Fitting a helical minibinder to a NIPSNAP domain

The site posed a problem of mixed chemistry. An aromatic ring and several small hydrocarbon side chains lay among acidic, basic and amide groups, so a binder had to cover nonpolar surface while accommodating polar neighbors that could otherwise bond to water. The target was a NIPSNAP domain-containing protein from Gammaproteobacteria, possibly a single domain of it, and the binder was an 84-residue minibinder.

Target sequence: MIFQLRQYDIHPGKMLAWIEVFETHIRPLHQRLGMTIHGAWQALDTNTFIWIRGFETEAAIDVLEAAYFGSPERKALGDLPQQLIEKMTITRLTDYDPPSTIS

Starting binder sequence: SLPGLTPRERRVLDDFLRLSERDPARALREGRAMSREDLSVIARYYREFAIELYEELERARAAGDPQLAGGVAAIIEVARLYDA

Folding the sequences together gives this model.
Amino acid sequence: MIFQLRQYDIHPGKMLAWIEVFETHIRPLHQRLGMTIHGAWQALDTNTFIWIRGFETEAAIDVLEAAYFGSPERKALGDLPQQLIEKMTITRLTDYDPPSTIS
Amino acid sequence: SLPGLTPRERRVLDDFLRLSERDPARALREGRAMSREDLSVIARYYREFAIELYEELERARAAGDPQLAGGVAAIIEVARLYDA
């Protein structure tokens, strides 16, 4: 599994508009295309929205992102997400093997 | 081709596409330094041709053409810096 921790700094005063776009358009489109969303959160003390999506392999990222960005639904949004998001930080994650300690 | 670009936006796009073909590693480095305004042009290009670019990447990988695969991958990777 490859995971993306996606951290979005949202413009001041725009968090509710962003959450509406995410829940109305982005999450349902990801789900229809078979991309798993592992969670989505608003930070308590900052204008930060954090969510995690997962892929079976790195190759799956390429095909599913092409389906997502090439979809009529995503094209209809145009630059609306980017108008709300000030900065994106993406951290790529994978599972780790737990220590093989049995005591 | 992508319609509706100003002359400046066309230059940004054409220069980036030429660089990605010629020198994918440099295209990635310069893409990471692009302004949000310039990245938005690359992202609009990617959204317009996302399926075609994916298919070209797959063909280049299957043909064992790392220069072409690297160039297409650079376009996708730079667009990802801006697009959500």

At the start, the binder's third helix laid Y46, R47, A50 and Y54 along the target helix bearing D62, V63, A66 and F69, while its fourth helix and short tail reached toward target E65, R74 and Q82. Each design carried one mutation of the parent, meaning the best design up to that point. All structures, and the direction of every change in binding, came from computation and were not checked by measurement.

The first design, A33G, was favored by the calculation and became the parent. Neither alanine nor glycine at this position in the binder's second helix held a steady contact with the target, so the contacts did not explain the gain.

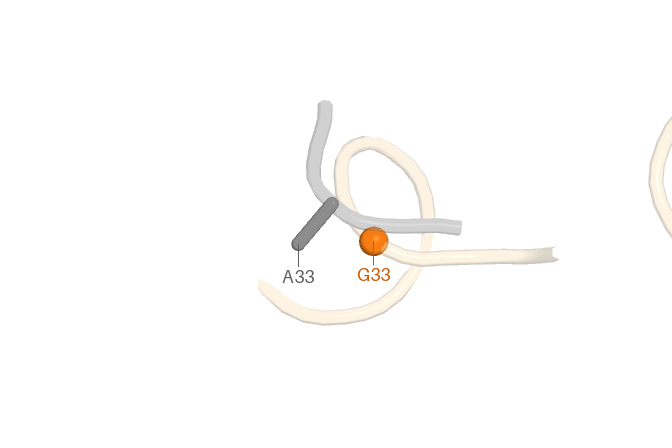
Close-up of A33G, with the old side chain gray and the new one orange; target residues, blue in these views, are too distant to be drawn here. Dashes in these pictures mark polar contacts in a single prediction; a bond that most other predictions lack is treated as absent in the text.

With R47V, predicted binding was much weaker. The arginine, in the third helix, had lain against target F69, R74 and G78 and formed a salt bridge with target D79, despite the nearby positive charge of R74. The valine design yielded no reliable bound arrangement. A short, branched side chain presumably offered neither the reach nor the charge needed here.

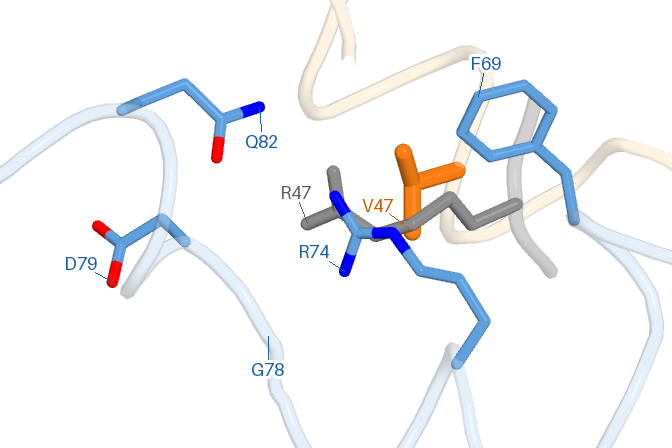
R47V shown with target F69, R74, G78, D79 and Q82.

A50I was strongly disfavored by the calculation. One helical turn farther on, the alanine's methyl group had rested against target A66 and F69. With isoleucine the complex could not be modelled with confidence, which suggested that the helices approached too closely to admit a larger group.

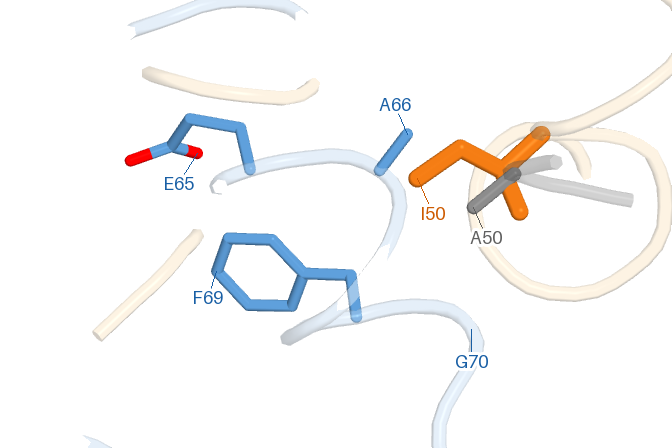
A50I shown with target E65, A66, F69 and G70.

A84L, at the binder's last residue, gave much weaker predicted binding. The alanine had hydrogen bonded through its backbone to target Y68 and R74. Leucine kept the bond to Y68 and packed against target Y8, P81, Q82, I85 and M88, but the bond to R74 disappeared, and binder R47 lost its packing on target F69 and R74. Seating the larger residue may have disturbed the neighboring interface.

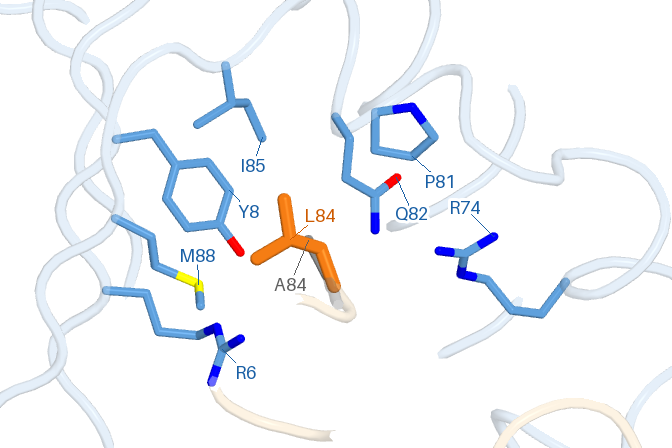
A84L shown with target Y8, R74, P81, Q82, I85 and M88.

The calculation disfavored Y82K, in the fourth helix. The tyrosine had packed on target Q82 and bonded to it through the backbone, whereas lysine only grazed target Q82, E86 and M88. Some packing appeared elsewhere, but binder A50, Y54 and D83 lost their packing on target A66, V63 and F69, respectively. A flexible chain seemed a poor substitute for the broad ring.

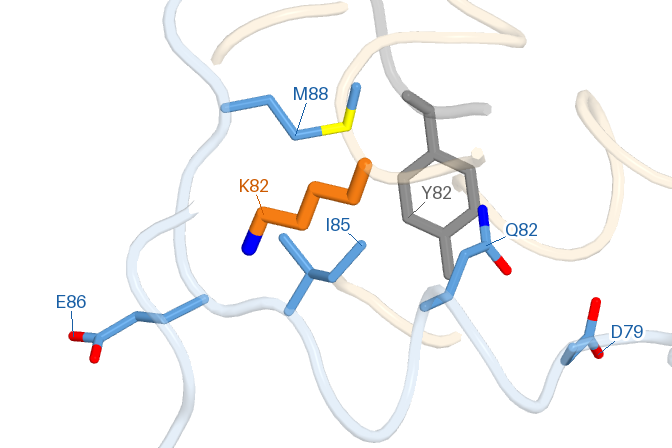
Y82K shown with target Q82, E86 and M88.

D83N, in the tail, was favored by the calculation and joined A33G in the parent. The aspartate had packed on target F69, formed a salt bridge with target R74 and hydrogen bonded to target Q82. Asparagine retained only the packing, and binder R47 also drew away from target R74 and G78. These losses did not account for the improvement. Possibly a neutral amide was cheaper to strip of water beside an aromatic ring than a carboxylate was.

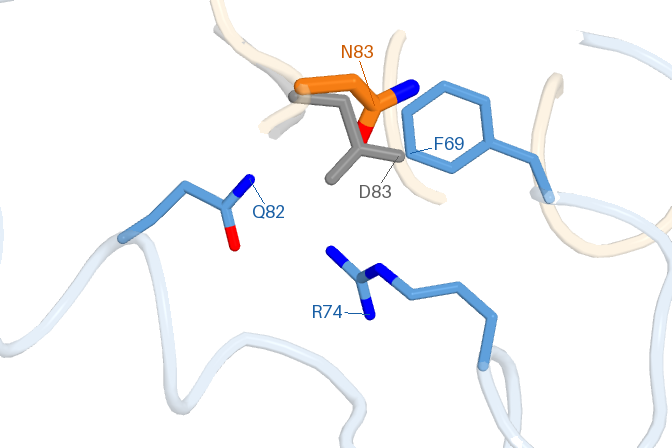
D83N shown with target F69, R74 and Q82.

Predicted binding was weaker with R47Q. Glutamine still lay against target F69 and removed the like-charge pairing with target R74, but it gave up the salt bridge to target D79. Binder Y82 gained a hydrogen bond to that aspartate. The ion pair was apparently worth more than the new bond and any relief from repulsion.

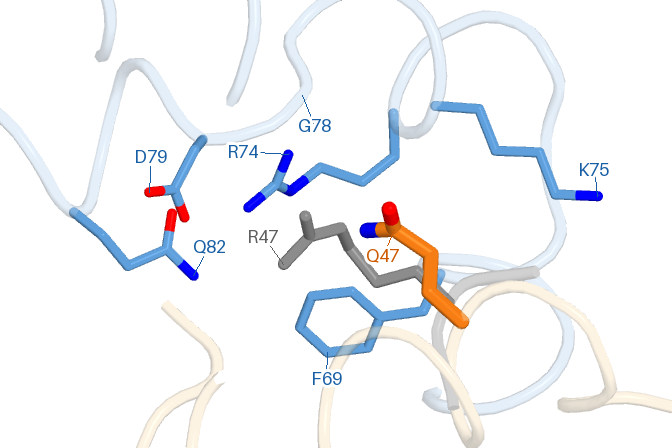
R47Q shown with target F69, R74, D79 and Q82.

N83I was disfavored by the calculation. Isoleucine packed on target F69 as asparagine had, but its surroundings shifted. Although contacts formed with target G70, G78 and E86, binder R47 left target F69, binder A50 left target A66, and binder Y82 lost its backbone bond to target Q82. The branched hydrocarbon probably fitted this partly polar spot less well than the amide.

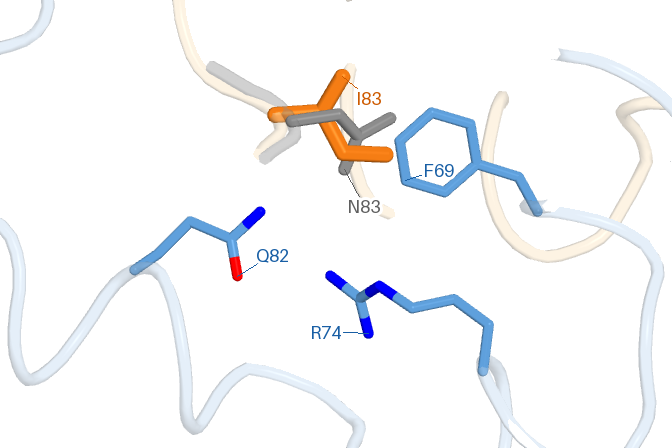
N83I shown with target F69, R74 and Q82.

E58L left predicted binding essentially unchanged, and the parent was retained. Neither side chain at this third-helix position touched the target consistently, consistent with the small effect of exchanging a charge for a hydrocarbon.

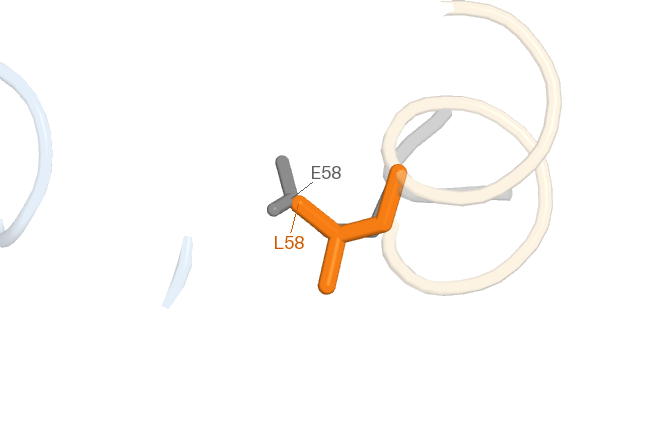
Close-up of E58L, with no target residue near enough to be drawn.

The design with Y54K had weaker predicted binding. The tyrosine, in the third helix, had covered target D62, V63 and A66. Lysine reached only V63 and A66 and made no salt bridge with D62, despite the opposite charge. This patch appeared to reward a broad surface more than a cation.

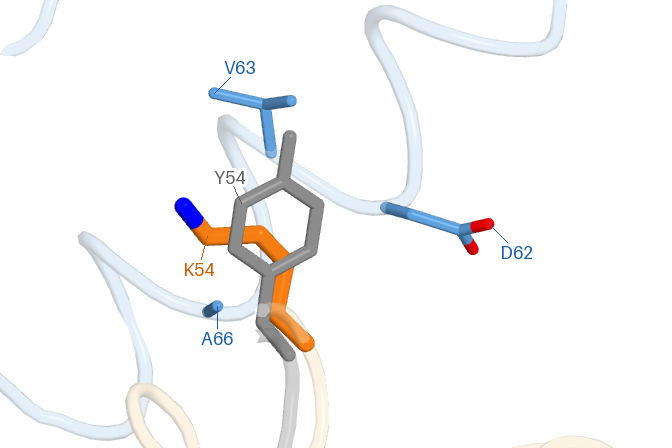
Y54K shown with target D62, V63 and A66.

The calculation disfavored L81F, in the fourth helix. Both leucine and phenylalanine made only glancing contact with target M88. Elsewhere binder R36, R44 and R47 gained contacts with target E86, D79 and G78, respectively, so the interface offered no clear reason for the decline.

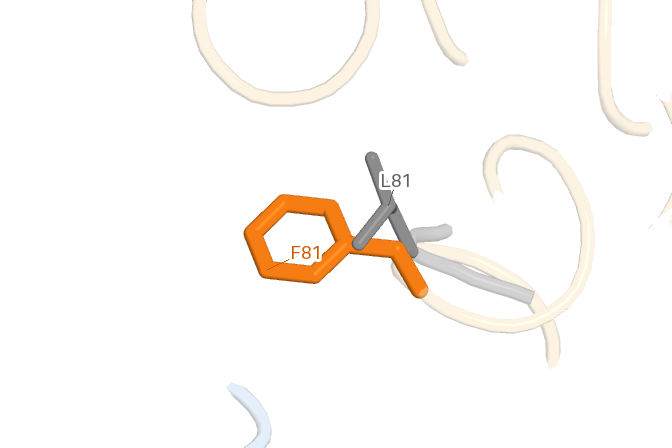
Close-up of L81F, with no target residue near enough to be drawn.

Y46L made predicted binding much weaker. The tyrosine, in the third helix, had packed on target F69 and hydrogen bonded to the backbone of target A66. Leucine kept the packing but had no hydroxyl to offer. New contacts arose with target G70, D79 and E86, while binder A50 and Y54 slipped off target A66 and V63. The ring and its hydroxyl may together have held the two helices in register.

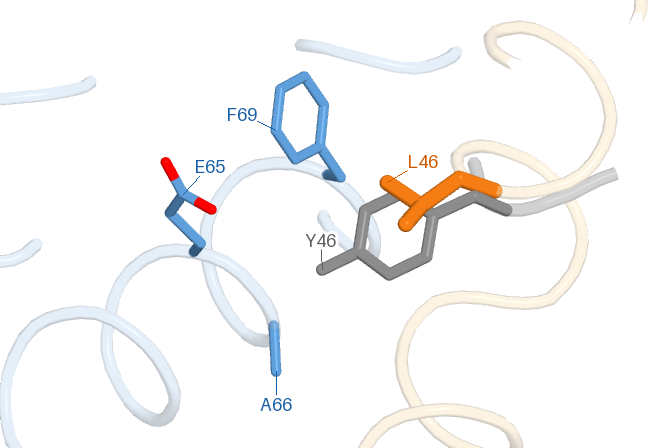
Y46L shown with target E65, A66 and F69.

A84L, now made in the parent containing N83, was disfavored by the calculation. Leucine kept the alanine's backbone bond to target R74, added one to target Y68, and again packed on target Y8, P81, Q82, I85 and M88. The contacts alone did not explain the loss, though a strained fit could have contributed in both leucine designs.

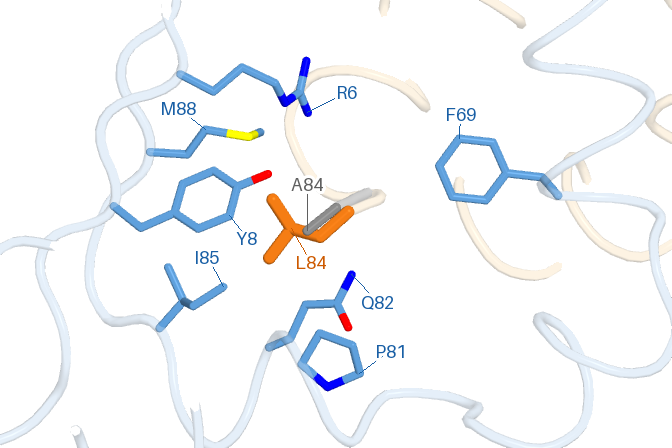
A84L shown with target Y8, F69, P81, Q82, I85 and M88.

With A43G, predicted binding was stronger, and the mutation entered the parent alongside A33G and D83N. Neither residue at this third-helix position made steady contact with the target. However, binder R36 gained a hydrogen bond to the backbone of target E86, and binder Y82 now packed on and hydrogen bonded to target D79. Removing the methyl group may have let these neighbors settle, although similar hydrogen bonds had also appeared in disfavored designs.

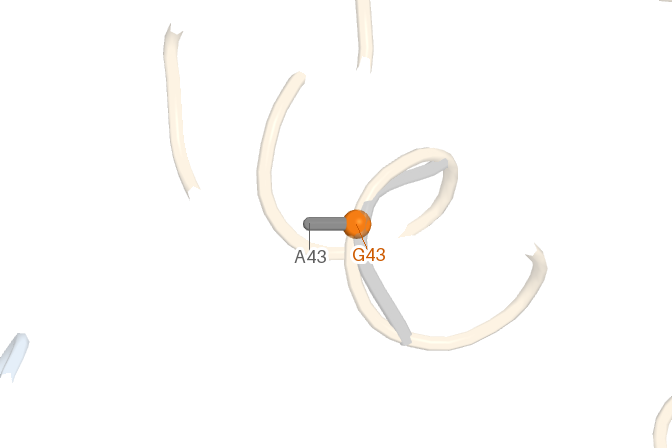
Close-up of A43G, with no target residue near enough to be drawn.

The calculation strongly disfavored N83Y. Tyrosine added packing on target Q82 to that on target F69, and binder Y54 gained contact with target E65. Yet binder R36 lost its bond to target E86 and, as with isoleucine here, binder R47 and A50 left target F69 and A66. Bulk at this position seemed to dislodge the third helix.

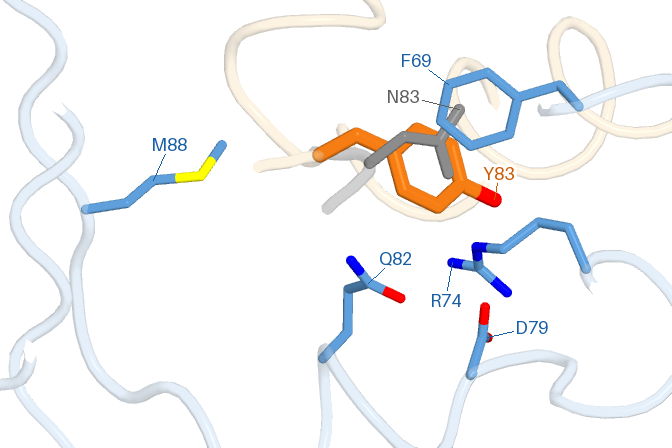
N83Y shown with target F69, R74, D79 and Q82.

R47W gave weaker predicted binding. The indole spread over target F69, G78, D79 and Q82, but the salt bridge with D79 was gone and binder A50 no longer packed on target F69. Valine, glutamine and tryptophan all lacked arginine's charge, which pointed to the ion pair as a feature that extra surface could not replace.

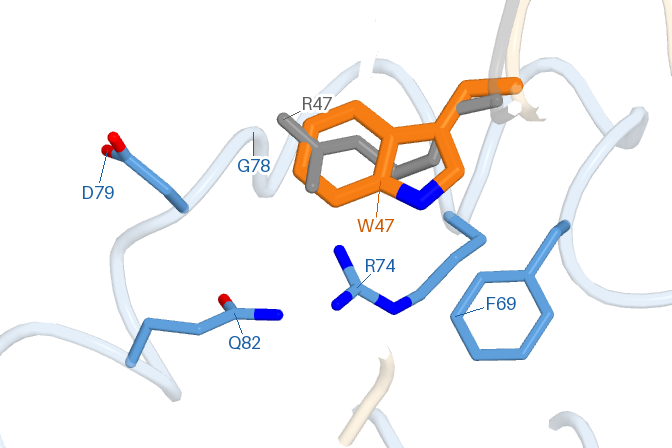
R47W shown with target F69, G78, D79 and Q82.

A84K was disfavored by the calculation. In this parent the alanine only brushed the surrounding target residues, among them Y8, Y68 and R74. Lysine packed on target Q82, I85 and M88 and bonded through its backbone to target R74. As with leucine, added contact brought no predicted benefit, perhaps because a long side chain was costly to accommodate.

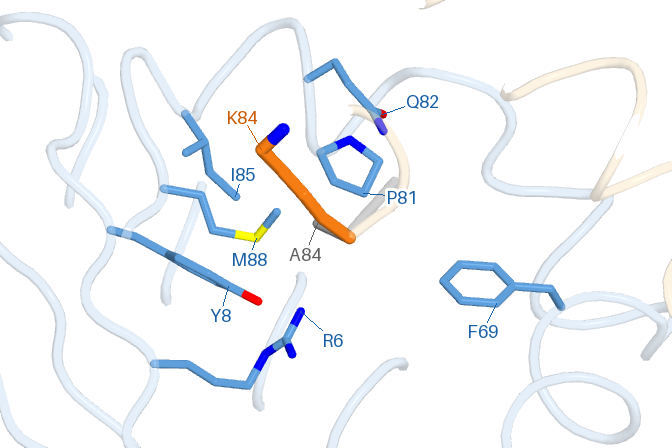
A84K shown with target Y8, P81, Q82, I85 and M88.

Predicted binding was weaker with Y54H. The smaller ring retained target D62 and A66 but missed target V63, and binder A50 lost its packing on target A66. Like lysine, histidine covered only part of the patch that tyrosine spanned, a plausible cause of both results.

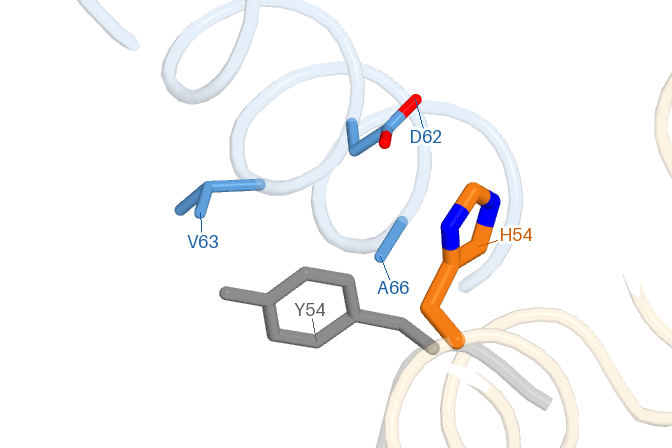
Y54H shown with target D62, V63 and A66.

Y82D was strongly disfavored by the calculation. Aspartate kept the backbone bond to target Q82 but lost the ring's packing on target D79 and Q82 and the hydrogen bond to D79. Binder R44, Y46 and R47 found new contacts, while binder A50 and Y54 left target A66 and V63, as they had with lysine here. Losing the ring probably hurt in both cases, and placing a carboxylate near target D79 may have added repulsion.

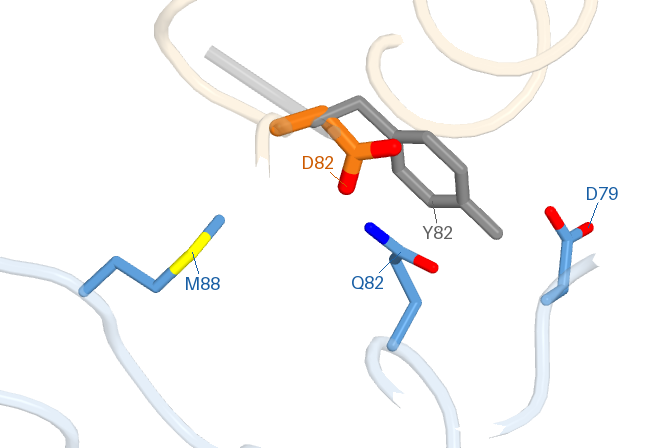
Y82D shown with target D79, Q82 and M88.

The best design overall combined A33G, A43G and D83N. Its predicted binding was much stronger than that of the starting binder, and its interface was modelled with confidence.

Final binder sequence: SLPGLTPRERRVLDDFLRLSERDPARALREGRGMSREDLSVIGRYYREFAIELYEELERARAAGDPQLAGGVAAIIEVARLYNA

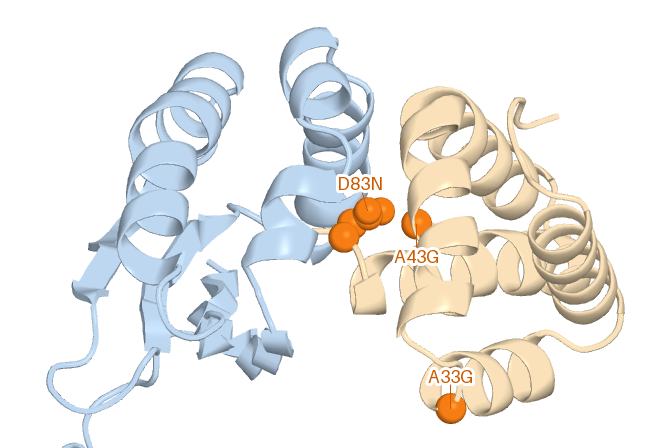
The whole final complex, with the target pale blue, the binder pale orange and the side chains that differ from the start as orange spheres.

Taken together, the predictions favored a binder that closely followed the target helix from D62 to F69. Binder position 46 called for a tyrosine to pack on target F69 and bond to the backbone of target A66, position 50 for a residue as small as alanine, and position 54 for a ring broad enough to span target D62, V63 and A66. Arginine at binder position 47 was preferred for pairing with target D79, and tyrosine at 82 for engaging target D79 and Q82. Binder R61 and R80 formed salt bridges with target D62, R80 also with target E65, and binder R36 bonded to the backbone of target Q82, I85 and E86, although these arginines were never varied.

In the binder's tail, the predictions favored a compact, neutral amide at 83 and alanine at 84, and away from direct contact they favored glycine at 33 and 43. The changes to avoid were added bulk at binder positions 50, 81, 83 and 84, loss of the interface tyrosines, and removal of the charge at 47, even when the replacement touched more of the target.